# Reshaping a nanobody interface against YbaB

The target is the nucleoid-associated protein YbaB from Roseimaritima: MFKFGSIASMMGGLQKLPEAMAEMTEQLRNETFGVSAGDGAVTAVFNGLGDMLSIQFDSQQHADEQLQIWIREVCNQGHVEAKQKFAEAMQGVTNELKLDGLPGMDGALASLTGG

The binder is a nanobody, numbered sequentially along its chain, and starts as: QVQLVESGGGLVQAGDSLRLSCAASGRGLVLMGMAWFRQAPGKEREFVAAINWYDGSTYYADSVRGRFTISKDNAKNTVNLRMNSLKSEDTAIYYCAAGLVFRVGLYYLRGEYDYWGQGTQVTVSS

The two are predicted to dock like this:
């Protein structure tokens, strides 16, 4: 038999989830990080939602084919880091709301992160 | 690795101005923010000022707002702290800090910074 307190706590956490998700999203939007390739020949800045905010390179210093490779690398790396930041932030939300022990919750959270 | 080297500390009189500089060196890393912290004897290290490297936005502790100015020089990969109207309570070791991530609303926390300089002493005599 489950305790009443455990059931009530779980329902309280689920009721707070939409607002916690909105707050998490805004925090991630206001976070920036950089990625680079080619020892700094290509750099890009992303926010925690995976939006690329800027990309910089000097087309006069390198062949087009080499720049294309490095540009693809910074795009892919920025995407990977943003997914990781989102997953970490989501884990924090579920821990705070005491939802990380619910049956099926891990699968539900994984679908939200694309993974 | 990023290395941070502070300079410009010294002994000055109350009311004087002083300019601190912090040079960042390292390759392959993109810094997103730099900051100054200070630690007076017997006190915990406290936030002074920060700059978002991407958009140039600046942030200040209330105790220094209007007197101190943080700025950056992209060409030299440096951050500067211009300190005007110095008071005896500004006496401290000033530390440069740099972070690979910048988060609005969290820039005042020491844990947000990945690299630290060794510090430079500022002493303000009355």

The site centres on target strand residues Thr32 to Ser36, Thr43, Val45, Leu53 and Ser54. Around them lie Glu31, Asp39 and Gly40 in loops, and Asn30 and Lys85 in helices. All structures here, and every rise or fall in binding, are computed rather than measured.

## Candidate 1: R27D and G28I

In the binder's CDR1, Arg27 grazes target Asp39, and Gly28 makes a backbone hydrogen bond to target Ser36. With the starting design as the baseline, the pair lowers predicted affinity.

No reliable pose emerges. Aspartate may repel Asp39, and branched isoleucine may not suit a backbone shaped around glycine.

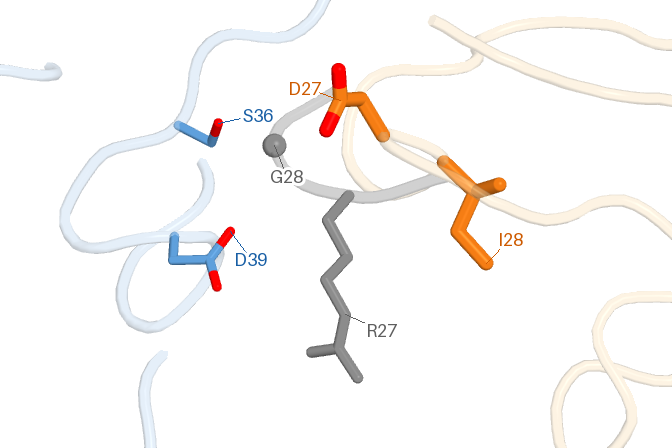
G28I and R27D overlaid on the starting pose near Ser36 and Asp39, with old side chains gray, new ones orange and target residues blue. Only one of the repeated predictions is pictured each time, with dashes for its possible hydrogen bonds; a bond that most other predictions lack is treated as absent in the text.

## Candidate 2: V101Y and R103Y

Val101 and Arg103, in the binder's CDR3, both rest against target Glu31. Changing them to tyrosines is predicted to destabilize the complex.

The model cannot place this binder confidently. Two rings may crowd the site, and losing arginine removes a positive charge beside the acidic Glu31.

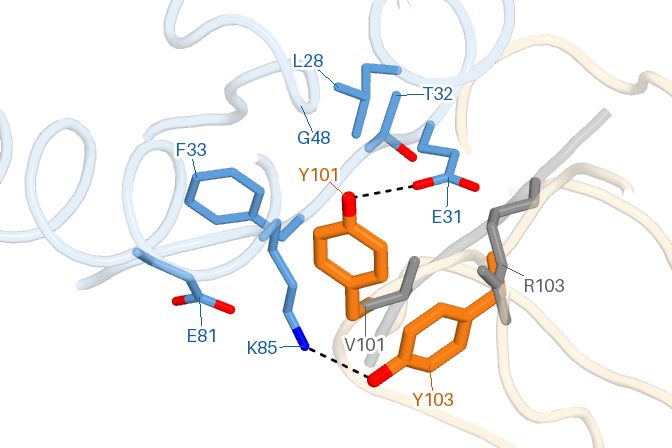
V101Y and R103Y, with target residues including Glu31, Thr32, Phe33 and Lys85.

## Candidate 3: V30L and Y54R

Binder Val30, in CDR1, sits against target Gly34 and Thr43. Binder Tyr54, in CDR2, covers target Val45 and Leu53 and hydrogen-bonds to the latter's backbone. For this pair, predicted binding is much lower.

The pose is uncertain. Charged arginine is probably a poor match for two hydrophobic side chains, although the longer leucine may also contribute.

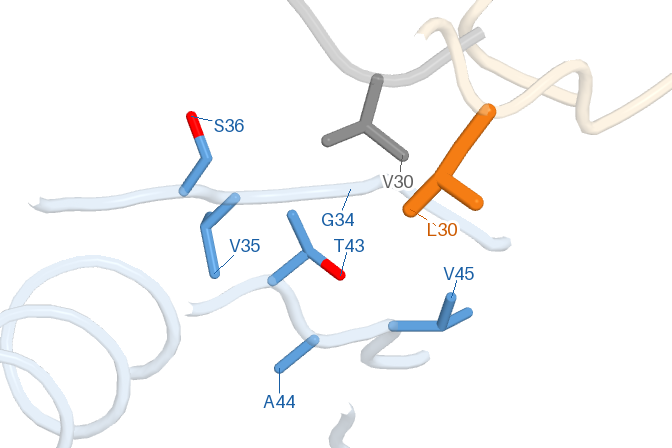
V30L beside the target's Gly34, Ser36, Thr43 and Val45.

## Candidate 4: F102W and V104P

In CDR3, Phe102 and Val104 form backbone-to-backbone hydrogen bonds with target Thr32 and Asn30, respectively, and Val104 also leans on Asn30. The outcome is a predicted gain in binding, and both substitutions are carried forward.

Trp102 keeps the Thr32 bond. Pro104 loses the Asn30 bond but nestles against Asn30 and Glu31. Elsewhere, binder Arg27 settles against target Asp39, while Val101 eases away from Glu31. Proline may stiffen the loop in a useful shape, but its effect cannot be separated from tryptophan's.

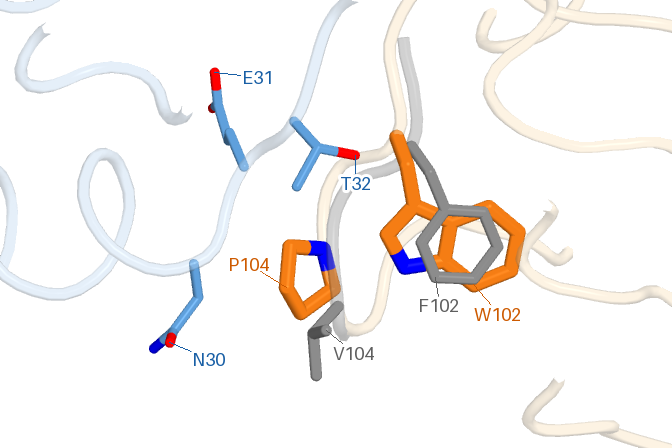
F102W and V104P beside target Asn30, Glu31 and Thr32.

## Candidate 5: G28F, W53L and Y54F

Binder Gly28 bonds to target Ser36, and binder Tyr54 engages target Val45 and Leu53. Its CDR2 neighbour Trp53 has no lasting target contact. Relative to candidate 4, the three substitutions raise predicted affinity, making this the best design so far.

Phe28 trades the hydrogen bond for packing against Asp39 and Gly40. Phe54 loses its hydrogen bond too but keeps both hydrophobic partners, and the binder's new Leu53 stays clear of the target. Binder Arg27 gives up its packing and salt bridge with Asp39, while Arg103 is no longer near the like-charged target Lys85. Added packing and reduced repulsion may outweigh the lost polar contacts.

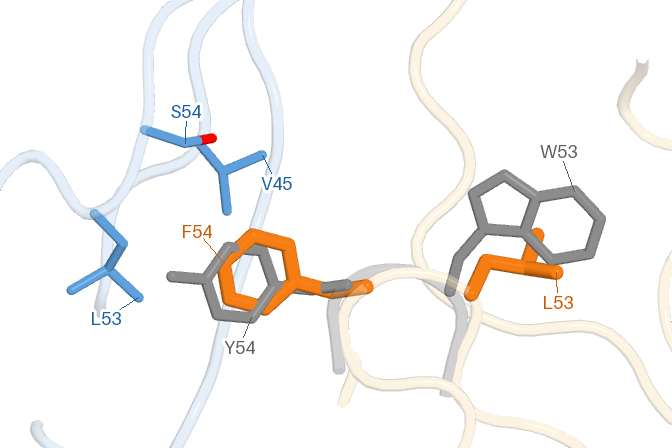
Y54F and W53L, with the target's Val45, Leu53 and Ser54.

## Candidate 6: F28I, L100I and R103E

Binder Phe28 lies against target Asp39 and Gly40. In CDR3, Leu100 skims target Thr32 to Gly34, and Arg103 forms a salt bridge with Glu31. The three changes are predicted to destabilize the complex severely.

No dependable pose is found. Glutamate would replace attraction to Glu31 with repulsion, a plausible cause, though both isoleucines could add to the loss.

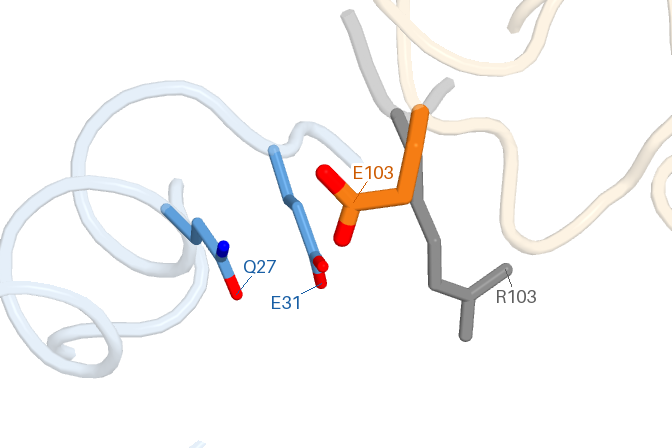
R103E overlaid on the earlier design's pose, near target Gln27 and Glu31.

## Candidate 7: F28D, M32I and P104G

Binder Phe28 contacts target Asp39 and Gly40, and Pro104 contacts Asn30 and Glu31. Binder Met32, in CDR1, lies across target Thr32, Phe33 and Val45. For this combination, computed binding is far lower.

Ile32 retains those partners, but Asp28 brings a negative charge close to Asp39. Gly104 hardly reaches Asn30, although binder Val101 returns to Glu31. Charge repulsion and a looser CDR3 are the likelier explanations.

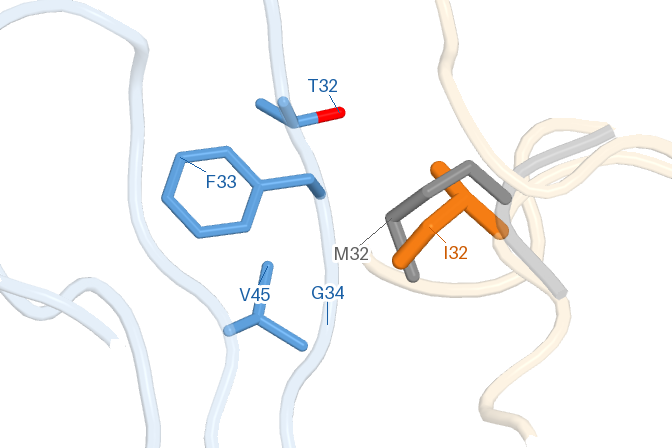
M32I beside the target's Thr32, Phe33, Gly34 and Val45.

## Candidate 8: F54Y, L100Y and W102F

Binder Phe54 covers target Val45 and Leu53, Leu100 brushes Thr32 to Gly34, and Trp102 bonds to the Thr32 backbone. The outcome is a large predicted loss of binding.

All three replacements keep these contacts, so the interface does not explain the drop. Restoring Tyr54 does not restore its original hydrogen bond.

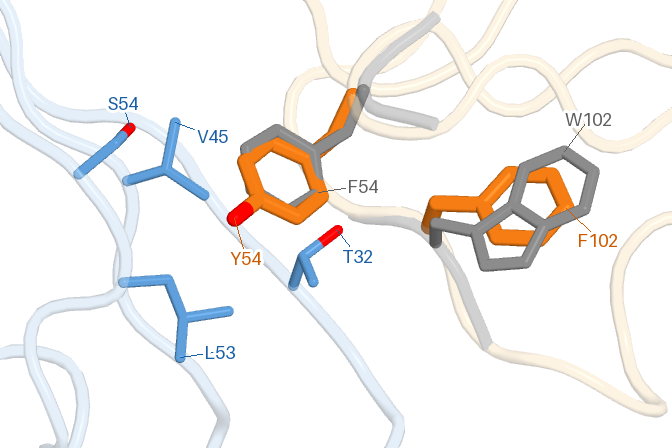
F54Y and W102F, with target Thr32, Val45, Leu53 and Ser54.

## Candidate 9: F54W, V101L and P104Y

Binder Phe54 rests on target Val45 and Leu53, and Pro104 on Asn30 and Glu31. Val101 lightly touches target Glu31 to Phe33 and Lys85. Against the best design so far, these substitutions sharply lower predicted affinity.

Trp54 keeps the same partners and Leu101 remains peripheral, while Tyr104 only grazes Asn30. Losing proline's close fit may matter, since the bigger side chain makes less contact.

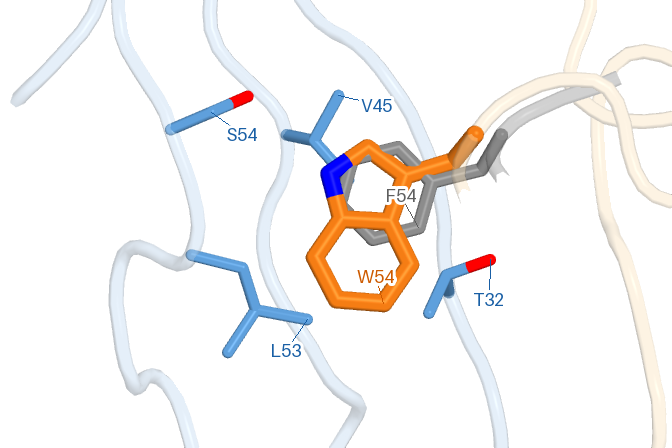
F54W beside the target's Thr32, Val45, Leu53 and Ser54.

## Candidate 10: W102M and P104T

Binder Trp102 holds target Thr32 through its backbone, and Pro104 fits against Asn30 and Glu31. Replacing both is predicted to destabilize the complex greatly.

Met102 preserves the hydrogen bond, and binder Val101 regains Glu31, but Thr104 scarcely meets Asn30. The backbone bond alone seems insufficient, and the two original rings may help shape the loop.

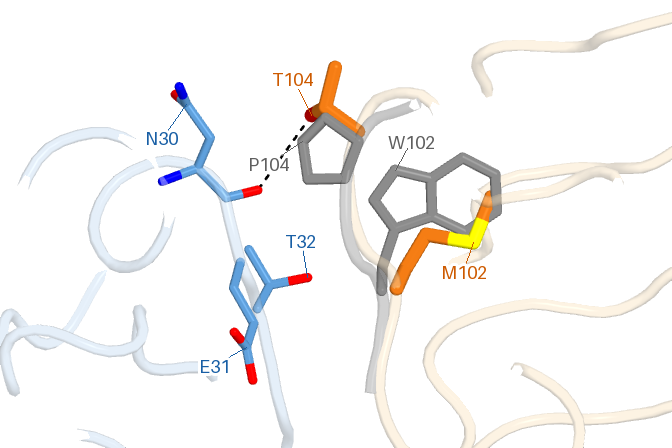
W102M and P104T beside target Asn30, Glu31 and Thr32.

## Candidate 11: F54Y and P104L

Binder Phe54 meets target Val45 and Leu53, while Pro104 meets Asn30 and Glu31. For these two substitutions, modelled binding is lower.

Tyr54 keeps its packing, and Leu104 holds only Asn30. Binder Val101 picks up Glu31, but Arg103 comes close to target Lys85 again. That repulsion, or a more flexible loop, could account for the decline.

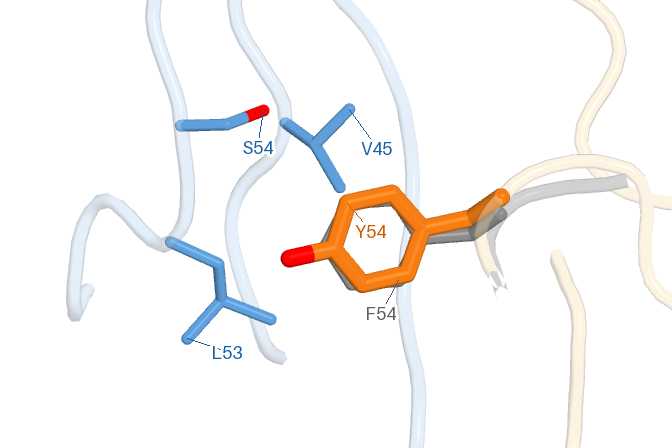
F54Y beside the target's Val45, Leu53 and Ser54.

## Candidate 12: L29V and L106R

Neither binder Leu29 in CDR1 nor Leu106 in CDR3 touches the target consistently. The outcome of changing them is a predicted gain in binding, and this becomes the best design so far.

Val29 and Arg106 make no sustained contact either, so any benefit is presumably indirect, perhaps through loop shape. In this design, binder Phe28 also reaches target Ser36 and Thr43, and Phe54 reaches Ser54, while Pro104 packs against Asn30 alone.

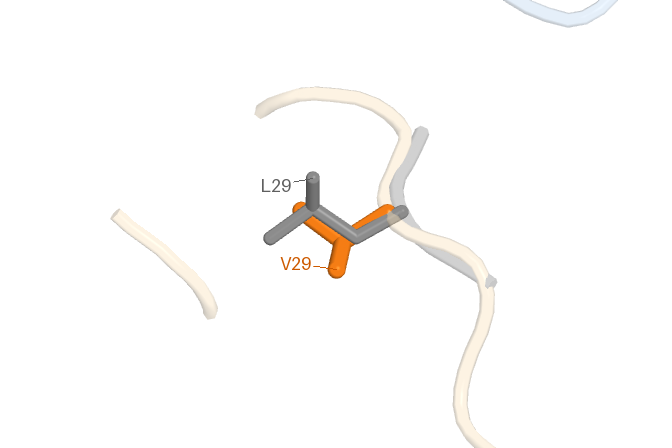
L29V, with no target residue near enough to be drawn.

## Candidate 13: V30S and P104H

Binder Val30 sits against target Gly34 and Thr43, and Pro104 against Asn30. With candidate 12 as the baseline, the pair lowers predicted affinity substantially.

Ser30 and His104 barely reach those partners. Binder Phe54 loses target Ser54, although Val101 gains Glu31. The polar replacements probably fit less snugly than the compact nonpolar originals.

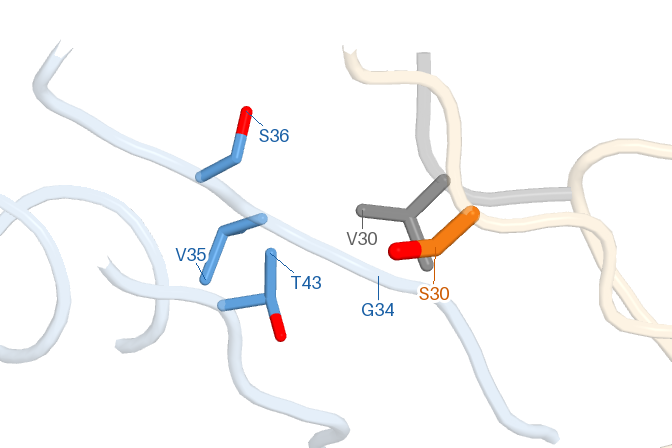
V30S beside target Gly34, Val35, Ser36 and Thr43.

## Candidate 14: F28S, V101Y and W102I

Binder Phe28 spans target Ser36, Asp39, Gly40 and Thr43. Val101 skirts Glu31 to Phe33 and Lys85, and Trp102 bonds to Thr32. Together, the substitutions are predicted to destabilize the complex strongly.

The binder's placement is unreliable. Serine cannot cover the surface that phenylalanine does, and the CDR3 changes may disturb the backbone pairing.

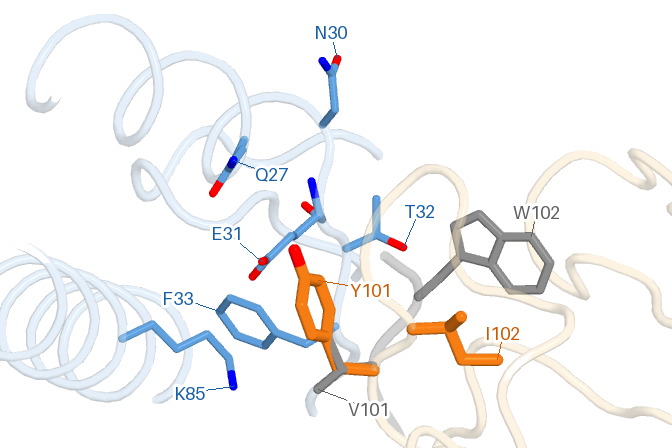
V101Y and W102I overlaid on the earlier design's pose, near target Glu31, Thr32, Phe33 and Lys85.

## Candidate 15: F28L and M32L

Binder Phe28 covers the patch around target Asp39, while Met32 reaches Thr32, Phe33 and Val45. For the double leucine variant, predicted binding is lower.

Leu28 recovers the backbone bond to Ser36 but packs only against Asp39, and Leu32 loses Val45. Reduced surface coverage probably costs more than the hydrogen bond returns.

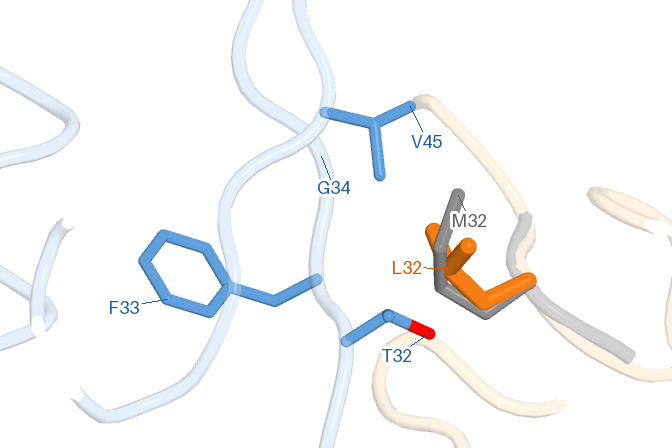
M32L beside the target's Thr32, Phe33, Gly34 and Val45.

## Candidate 16: V30I, L100Y and P104V

Binder Val30 contacts target Gly34 and Thr43, Leu100 skims Thr32 to Gly34, and Pro104 rests on Asn30. The outcome is a large loss of computed binding.

Ile30 adds Val35 and Ser36 to its partners, Tyr100 stays marginal, and Val104 keeps Asn30. These contacts do not explain the result, and broader packing evidently guarantees no improvement.

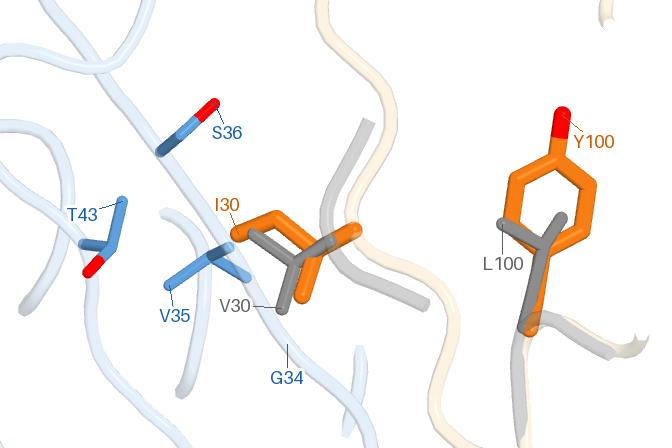
V30I and L100Y beside target Gly34, Val35, Ser36 and Thr43.

## The final design

Candidate 12 is the best overall, with a confidently modelled interface and far stronger predicted binding than the start. It carries G28F, L29V, W53L, Y54F, F102W, V104P and L106R.

Its sequence is: QVQLVESGGGLVQAGDSLRLSCAASGRFVVLMGMAWFRQAPGKEREFVAAINLFDGSTYYADSVRGRFTISKDNAKNTVNLRMNSLKSEDTAIYYCAAGLVWRPGRYYLRGEYDYWGQGTQVTVSS

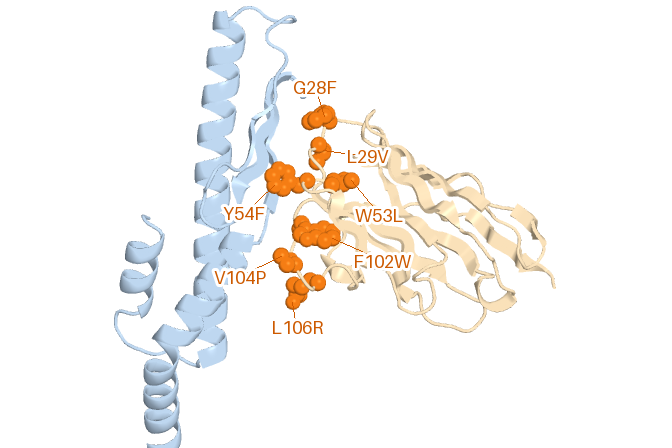
The final complex, with the target pale blue, the binder pale orange and side chains that differ from the start as orange spheres.

## What the predictions favor

Every candidate changes several residues, so preferences at single positions remain inferences.

The predictions favor nonpolar coverage of the target's strands and the adjoining loop. In the binder, this means an aromatic Phe28 around target Asp39, a compact Val30 over Gly34 and Thr43, a long Met32 reaching from Thr32 and Phe33 to Val45, and Phe54 over Val45, Leu53 and Ser54.

In CDR3, they favor Trp102 pairing its backbone with target Thr32, a positive Arg103 facing Glu31, and a rigid Pro104 against Asn30. Every candidate that replaces this proline fares worse.

The predictions argue against acidic side chains facing target Glu31 or Asp39, arginine over the Val45 and Leu53 patch, serine at binder positions 28 or 30, and tyrosine at 100 or 101.